# Reworking a minibinder against an archaeal phosphoglycerate mutase

The starting design was a 68-residue minibinder modelled against an archaeal 2,3-bisphosphoglycerate-dependent phosphoglycerate mutase.

Target: MKLILARHGETEENLKGLIQGWLQGRLTKKGLIQAKNLGLQLKKYDLELIFSSDLDRCVKTAQEIFKTNKTKKLILTKLLRERSYGEFEGKVVTLKDLEALPGGFYHGKPANGESLYDVYLRLKTFYSKLKDYQVNTIAIVTHNGPIRISQLIINNKPLEELPSVHGIDNASFLKLEF

Starting design: MSVEELENAQFIEISEDDGVYWLTVIGENGKKRKWKLSKEQGEEVLRFFQLPEMYKPLEELLSTVKEY

Predicted structure:
């Protein structure tokens, strides 16, 4: 199974350096153009399914792909959401802030948020369910955090290797084998 | 189908074939519930997915269409 692992288009929060988490940020005008161009770029891969985070920035990006491709299914799931950052959402947050969380970098939770380990577990659930689909090529529209963690899961690597994994630009994508 | 059931769904799937739309809701237990939609209703569901509070409009629509 070939995976096209895509990041949503640019949002206002991206431009401001603000952590979004589960906030319903909106695509900028540039972000919408990026999403349309992503849909055109993906036509050559003969996408059979599109999975997306149910957060608006991903839904709107996935809808542009759905409009421009022969794909007949769009599937929304909370499993593909960005990490919930709870009370950090809408703020500038540093690596040191996250490292200082009670429970540490991987298991610490922002107040009313998720740990990195919580996100890792729900993404493992997603990929376990993905095996139930008998298709050759899919797109997954999600966020930078899930994109980095997904690379670890697909390559059977522990979450502790996260610092060695890079994110991608808005409305760009990775090609992976699953 | 209620807002609570939609919020607890593992997957919400919309599919299209020759102008016929299907909405499928898949629970964490793997149980599927499925509705056949007109083209207009399917396009309306896609519009609901763009809303922050999409579950209420979807609940209202599904109360008016046949479940298969």
């Amino acid at each position: 199974m070939k995976l096209i692992l895509a990041r949503h288009g640019e949002t206002e929060e991206n431009l401001k350096g603000l952590i979004q988490g589960w906030l319903q940020g909106r695509l900028t005008k540039k972000g919408l153009i990026q999403a349309k161009n992503l849909g055109l770029q993906l036509k050559k891969y003969d996408l059979e399914l599109i999975f997306s985070s149910d957060l608006d920035r991903c839904v709107k990006t996935a809808q542009e792909i759905f409009k421009t491709n022969k794909t007949k299914k769009l599937i929304l799931t909370k499993l593909l959401r960005e990490r919930s950052y709870g009370e950090f959402e809408g703020k500038v947050v540093t690596l040191k802030d996250l490292e200082a969380l009670p429970g540490g970098f991987y298991h610490g939770k922002p107040a009313n948020g998720e740990s990195l380990y919580d996100v890792y577990l729900r993404l493992k659930t997603f990929y376990s369910k993905l095996k139930d689909y008998q298709v050759n090529t899919i797109a997954i529209v999600t966020h930078n955090g899930p994109i980095r963690i997904s690379q670890l899961i697909i390559n059977n690597k522990p979450l502790e290797e996260l610092p060695s994994v890079h994110g991608i630009d808005n409305a760009s994508f990775l090609k992976l084998e699953f | 189908m209620s807002v609570e059931e939609l919020e607890n769904a593992q997957f919400i799937e919309i599919s299209e074939d020759d102008g016929v739309y299907w909405l499928t809701v898949i629970g964490e237990n793997g149980k599927k519930r499925k509705w056949k939609l007109s083209k207009e209703q399917g396009e309306e569901v896609l519009r609901f997915f763009q809303l922050p509070e999409m579950y209420k409009p979807l609940e209202e629509l599904l109360s008016t269409v046949k479940e298969y």

The binder's first strand paired with a target strand, its Ile12, Ile14 and Glu16 making backbone hydrogen bonds to target Leu76, Leu74 and Lys72. Its second helix lay against the target helix bearing Gln63 and Phe66. Nothing here was measured: the structures were predicted, and each outcome came from comparing computed interfaces. Every mutant was made from the best design so far, the parent sequence.

## Mutant 1: E7Q/L46E

Binder Glu7 had a backbone hydrogen bond with target Lys78, and binder Leu46 rested on target Phe66. Put simply, the pair made the binder stick far less tightly in the prediction. Gln7 lost the hydrogen bond and Glu46 the packing. A carboxylate probably suited that aromatic surface poorly, though either loss could have mattered.

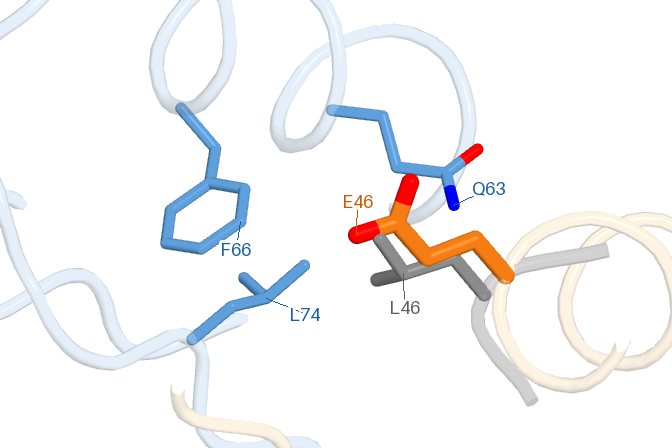
L46E, with the old side chain in gray, the new one in orange, and target Gln63, Phe66 and Leu74 in blue. In every panel, a dashed line is a polar contact in that particular model; the description keeps to bonds found in a majority of the models.

## Mutant 2: I12E/E13Q/D17E

On the binder's first strand, Ile12 paired with target Leu76, Glu13 formed a salt bridge with target Lys73, and Asp17 had no regular partner. Versus the parent sequence, this mutant was predicted to bind far worse. It could not be placed reliably, so loss of the salt bridge was only one possible cause.

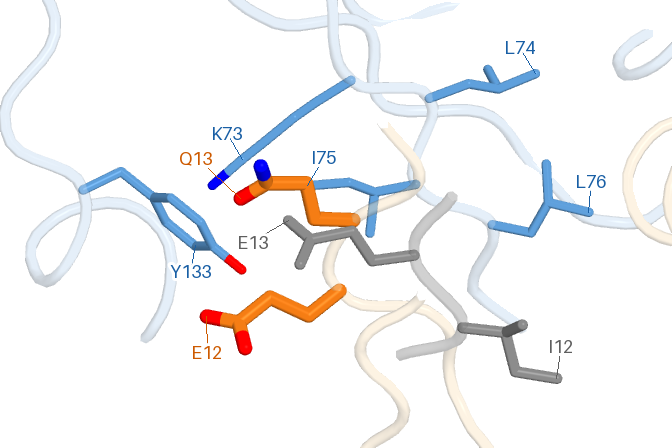
E13Q and I12E, laid onto the parent's pose, near target Lys73, Ile75 and Leu76.

## Mutant 3: E13D/L46T

Binder Glu13 lay across target Lys73 and Ile75, and binder Leu46 against target Phe66. The change hurt predicted binding badly, leaving no dependable pose. Aspartate kept the charge but shortened the reach, and threonine offered less nonpolar surface; either might have been responsible.

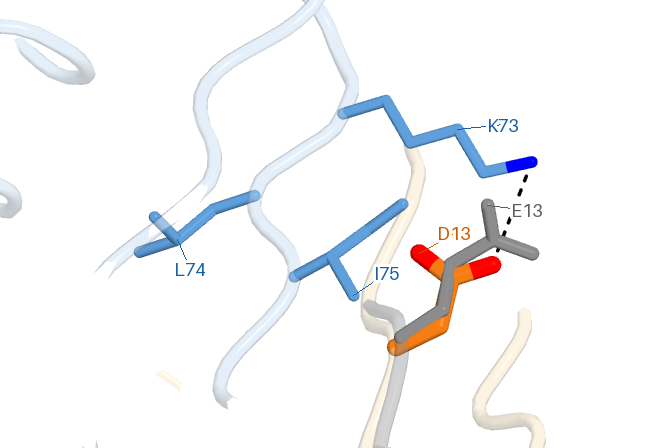
E13D beside target Lys73, Leu74 and Ile75.

## Mutant 4: I12K/F49M/Q50Y

Binder Ile12 and Phe49 both met target Leu76, while binder Gln50 touched target Lys60 and hydrogen-bonded to target Gln63. In short, the mutant was predicted to stick about as before, and the parent sequence stayed.

Lys12 kept the backbone pairing, which needs no particular side chain, and Met49 still touched target Leu76, although binder Met54 no longer did. Tyr50 hydrogen-bonded to target Asp56 and Lys60 and packed around target Val59. Gains and losses may have cancelled.

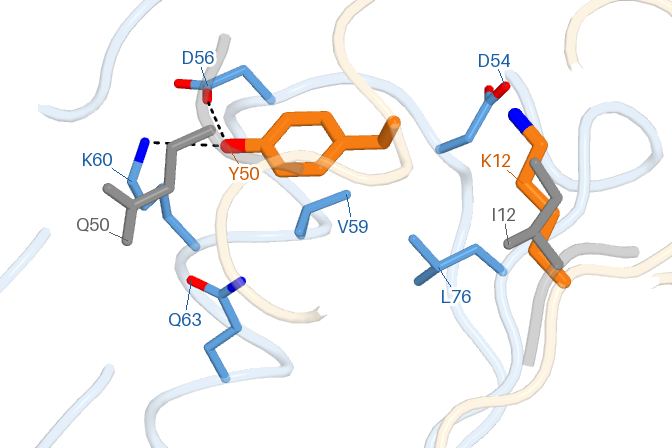
Q50Y and I12K, with the old binder laid onto the new pose, among target Asp56, Val59, Lys60 and Leu76.

## Mutant 5: Q10N/S15W/Q50Y

Binder Gln10 reached target Leu79 and Lys129, binder Ser15 touched target Lys73, and binder Gln50 bonded to target Gln63. Against the parent sequence, modelled binding was far worse. Asn10 kept only its backbone hydrogen bond, Trp15 still met target Lys73, and Tyr50 turned to target Asp56. Since mutant 4 had tolerated Tyr50, the shorter Asn10 or bulky Trp15 seemed the likelier cause.

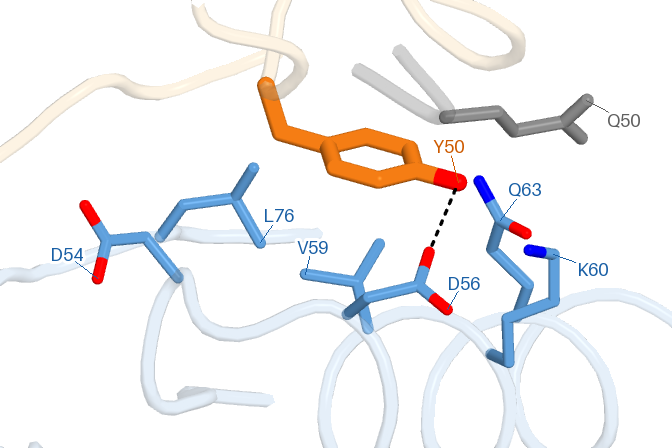
Q50Y, with the old binder laid onto the new pose, near target Asp56, Val59 and Gln63.

## Mutant 6: F11V/L46T

Binder Phe11 nestled among target Phe51, Ile75, Thr77, Phe126 and Lys129, while binder Leu46 covered target Phe66. These substitutions greatly hurt computed binding. Val11 only grazed the target, and neighbouring Gln10 lost its contacts. Thr46 met target Val59 and Gln63 but left Phe66. Valine was probably too small for the largely hydrophobic pocket, though its effect was not isolated.

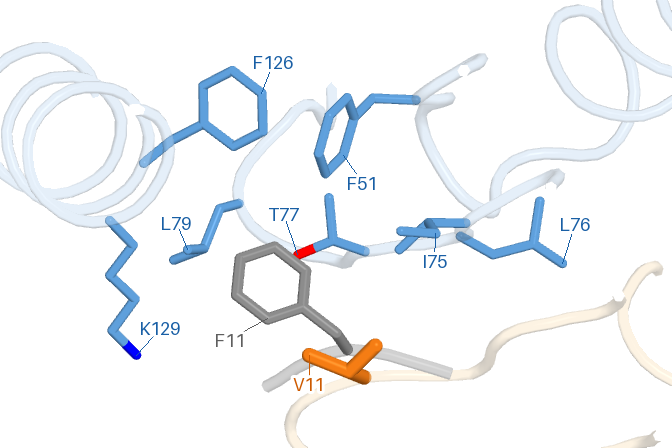
F11V amid target Phe51, Ile75, Thr77, Phe126 and Lys129.

## Mutant 7: I14V/F49Y

Binder Ile14 and Phe49 leaned on target Leu74 and Leu76, respectively. Simply put, the mutant was expected to stick less tightly. Val14 kept the strand pairing but lost its packing, while Tyr49 added a hydrogen bond to target Lys78. That bond may not have repaid the lost nonpolar contact.

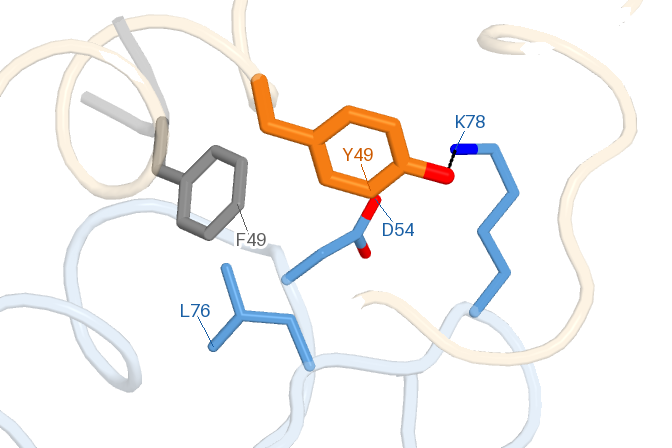
F49Y, with the old binder laid onto the new pose, near target Asp54, Leu76 and Lys78.

## Mutant 8: L46A/F49W

In the binder's second helix, Leu46 touched target Phe66, and Phe49 touched target Leu76. Relative to the parent sequence, predicted binding was far worse. Ala46 fell short of target Phe66, Trp49 spread onto target Val59 and Gln63, and binder Ile14 and Gln50 each lost some packing. The larger ring may have disturbed its neighbours without replacing the leucine.

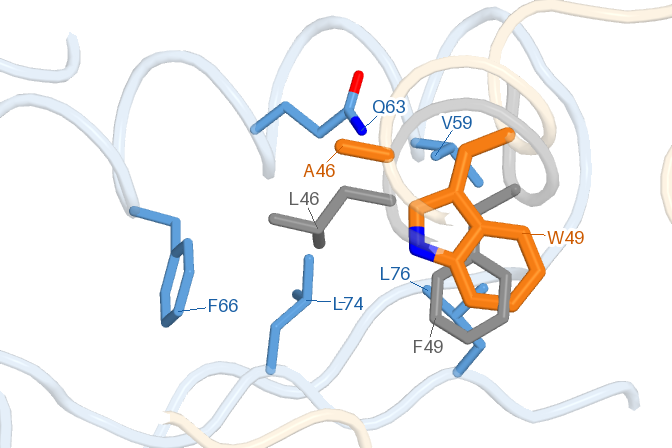
F49W and L46A facing target Val59, Gln63, Phe66 and Leu76.

## Mutant 9: E16S/K32R/P57V

Binder Glu16 paired with the backbone of target Lys72; Lys32 in the binder's third strand and Pro57 in its third helix had no lasting target contacts. The change helped predicted binding, and this mutant became the parent sequence.

Ser16 kept the pairing, Val57 stayed off the interface, and Arg32 came near the like charge of target Lys73. Binder Phe49 gained a contact with target Leu74, which may have helped, but the substituted residues' own contacts did not explain the gain.

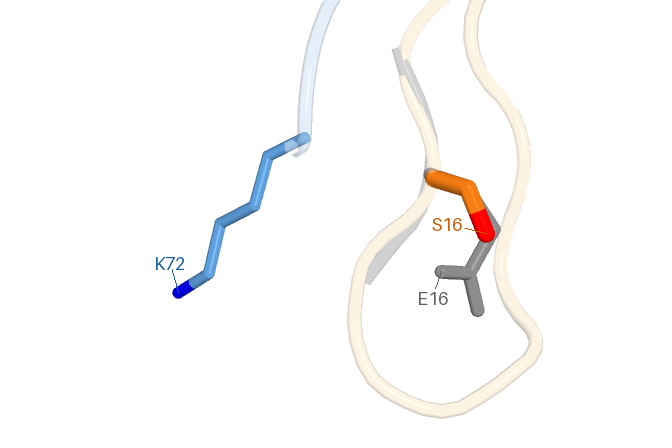
E16S beside target Lys72.

## Mutant 10: Q10A/E13L

In the new parent sequence, binder Gln10 and Glu13 hydrogen-bonded to target Lys129 and Tyr133, respectively. Put plainly, the mutant was predicted to stick far less tightly. No trustworthy pose emerged, perhaps because neither new side chain could make those bonds.

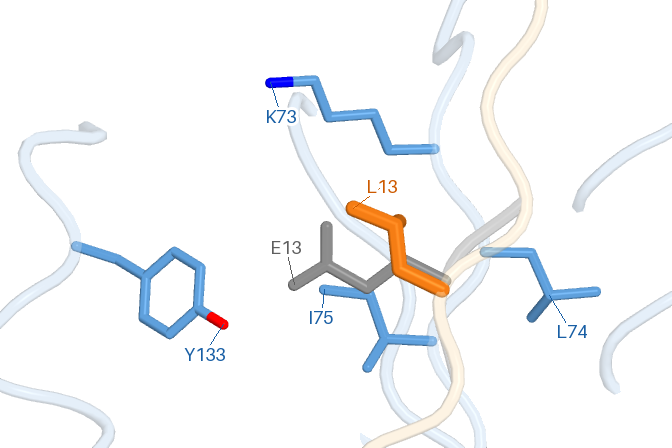
E13L near target Lys73, Ile75 and Tyr133.

## Mutant 11: Q10L/E59S

Binder Gln10 bonded to target Thr77 and Lys129, while Glu59, in the binder's third helix, lay outside the interface. Versus the parent sequence, the mutant was predicted to bind better, and both substitutions were carried forward.

Leu10 kept the backbone bond with target Thr77 and packed against target Lys129; Ser59 found no partner. Lysine's long aliphatic stem plausibly suited leucine, although the credit could not be divided.

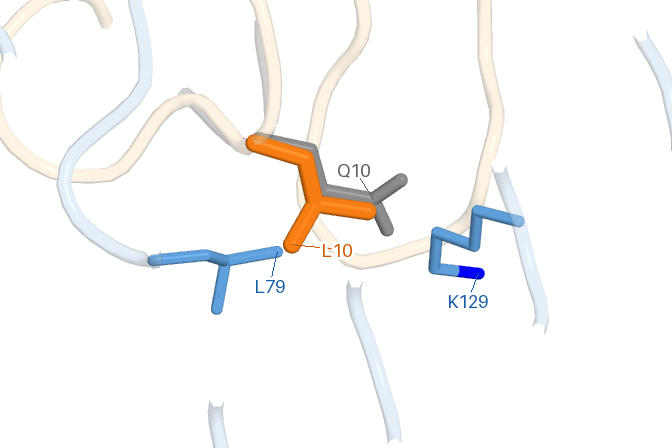
Q10L beside target Leu79 and Lys129.

## Mutant 12: F49M/M54L

Binder Phe49 covered target Leu74 and Leu76, and binder Met54 also touched the latter. The change sharply hurt modelled binding. Met49 retained both leucines and added target Val59, but Leu54 scarcely reached target Leu76. Looser packing around that leucine was a plausible cause.

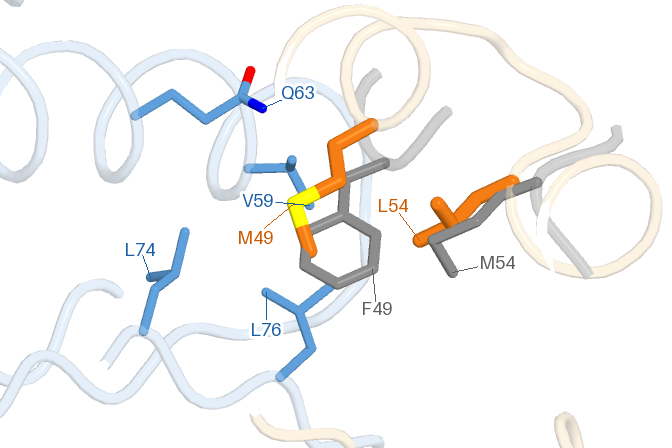
F49M and M54L near target Val59, Leu74 and Leu76.

## Mutant 13: L10D/E13L/Q50Y

Binder Leu10 lay on target Lys129, binder Glu13 engaged target Lys73 and Tyr133, and binder Gln50 bonded to target Gln63. In short, the mutant was expected to stick far less tightly. Asp10 formed a salt bridge with target Lys129, but Leu13 and Tyr50 offered only packing. The new ion pair apparently could not offset the lost contacts.

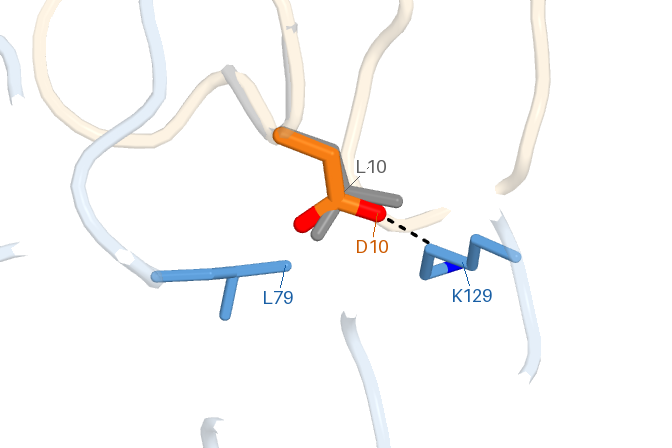
L10D beside target Leu79 and Lys129.

## Mutant 14: V20I/Y68Q

Neither Val20, in the binder's second strand, nor its terminal Tyr68 consistently touched the target. Compared with the parent sequence, the mutant was predicted to bind about equally well and was not kept. Both new residues also stayed clear, which probably explained the indifference.

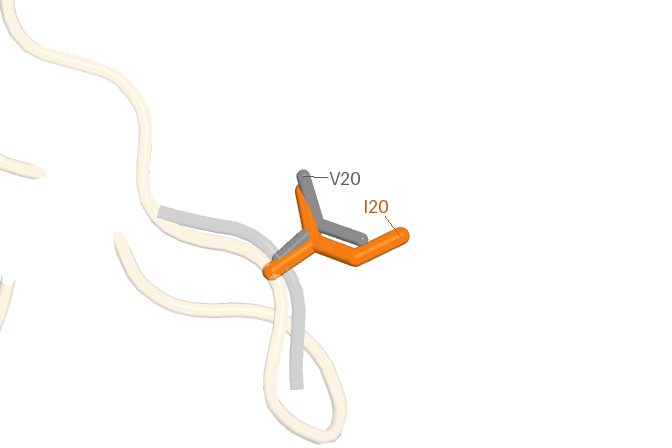
V20I, with no target residue close enough to draw.

## Mutant 15: T24V/F49M

Binder Thr24, in the second strand, sat off the interface, whereas binder Phe49 lay on target Leu74 and Leu76. The pair hurt predicted binding. Met49 touched the same leucines and Val24 gained nothing, so the contacts gave no clear explanation. An effect on the binder's own fold remained possible.

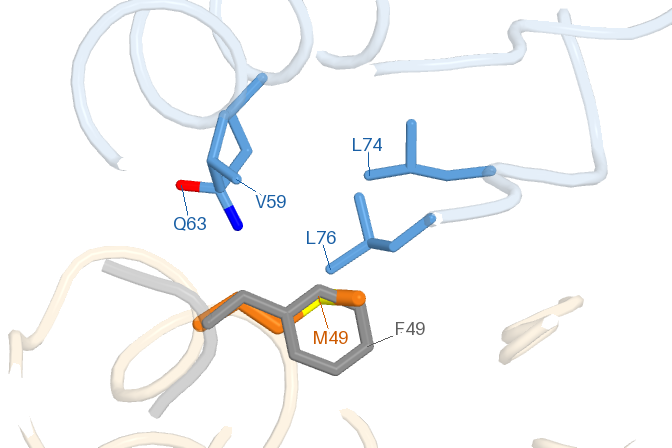
F49M near target Val59, Gln63, Leu74 and Leu76.

## Mutant 16: F49M/Q50K

Binder Phe49 covered the same target leucines, and binder Gln50 met target Lys60 and Gln63. Put simply, the modelled binder stuck less tightly. Met49 kept its partners, but Lys50 merely brushed target Asp56. The lost hydrogen bond to target Gln63, or a positive charge near target Lys60, may have contributed.

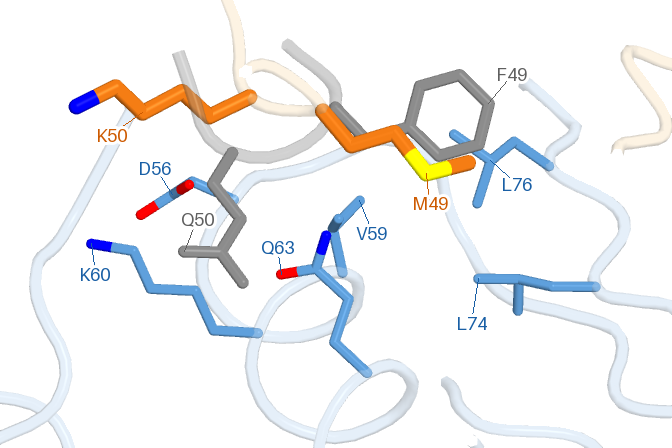
F49M and Q50K facing target Asp56, Lys60, Gln63 and Leu76.

## Mutant 17: I14K/Y55W

Binder Ile14 both paired and packed with target Leu74; Tyr55, in the binder's third helix, hydrogen-bonded to target Asp54 and leaned on target Lys78. Against the parent sequence, predicted binding was far worse. The pose was uncertain, but a charge against leucine and the missing tyrosine hydroxyl were both reasonable suspects.

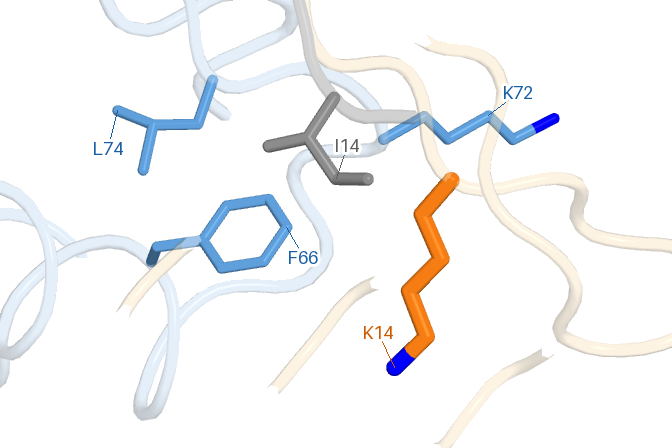
I14K, laid onto the parent's pose, near target Phe66, Lys72 and Leu74.

## Mutant 18: F11M/L46S/Q50W

Binder Phe11 occupied the pocket by target Phe51 and Phe126, while binder Leu46 and Gln50 held the target helix at Phe66 and Gln63. The change severely hurt computed binding, and no reliable placement was found. Altering both patches at once probably removed too much complementary surface.

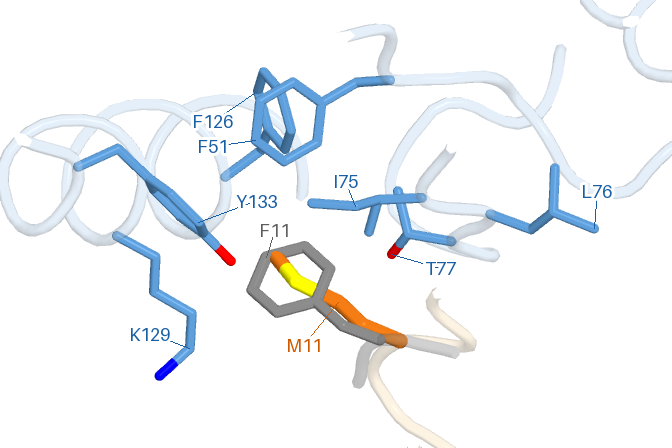
F11M amid target Phe51, Ile75, Phe126 and Lys129.

## What this target wants from a binder

The best design was mutant 11, carrying Q10L/E16S/K32R/P57V/E59S. It was predicted to bind better than the start, with a confidently modelled interface.

Final design: MSVEELENALFIEISSDDGVYWLTVIGENGKRRKWKLSKEQGEEVLRFFQLPEMYKVLSELLSTVKEY

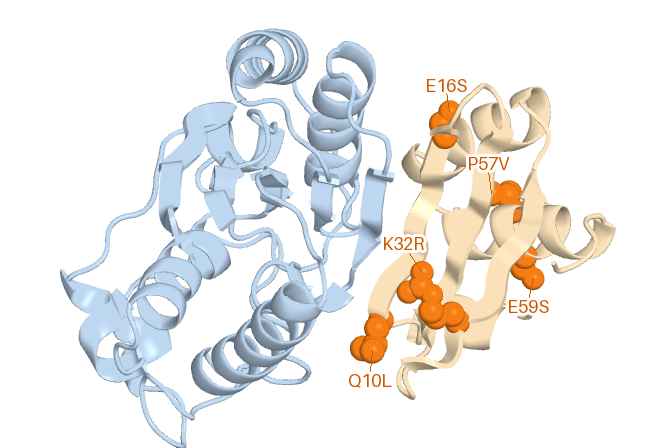
The final complex, with the target pale blue, the binder pale orange and the side chains that differ from the start as orange spheres.

The predictions favored a binder strand paired through positions 12, 14 and 16 with target Leu76, Leu74 and Lys72. Along it, they favored leucine at 10 against target Lys129, phenylalanine at 11 in the hydrophobic pocket, glutamate at 13 reaching target Lys73 and Tyr133, and isoleucine at 14 on target Leu74. Serine sufficed at 16.

On the binder's helices, they favored Leu46 against target Phe66, Phe49 and Met54 over target Leu76, and hydrogen bonds from Gln50 and Tyr55 to target Gln63 and Asp54.

The predictions argued against shrinking binder residues 11, 14 or 46, charging 14 or 46, or replacing Glu13, and new polar contacts did not rescue mutants that gave up established ones. Because every mutant combined substitutions, these preferences for individual positions remain inferences.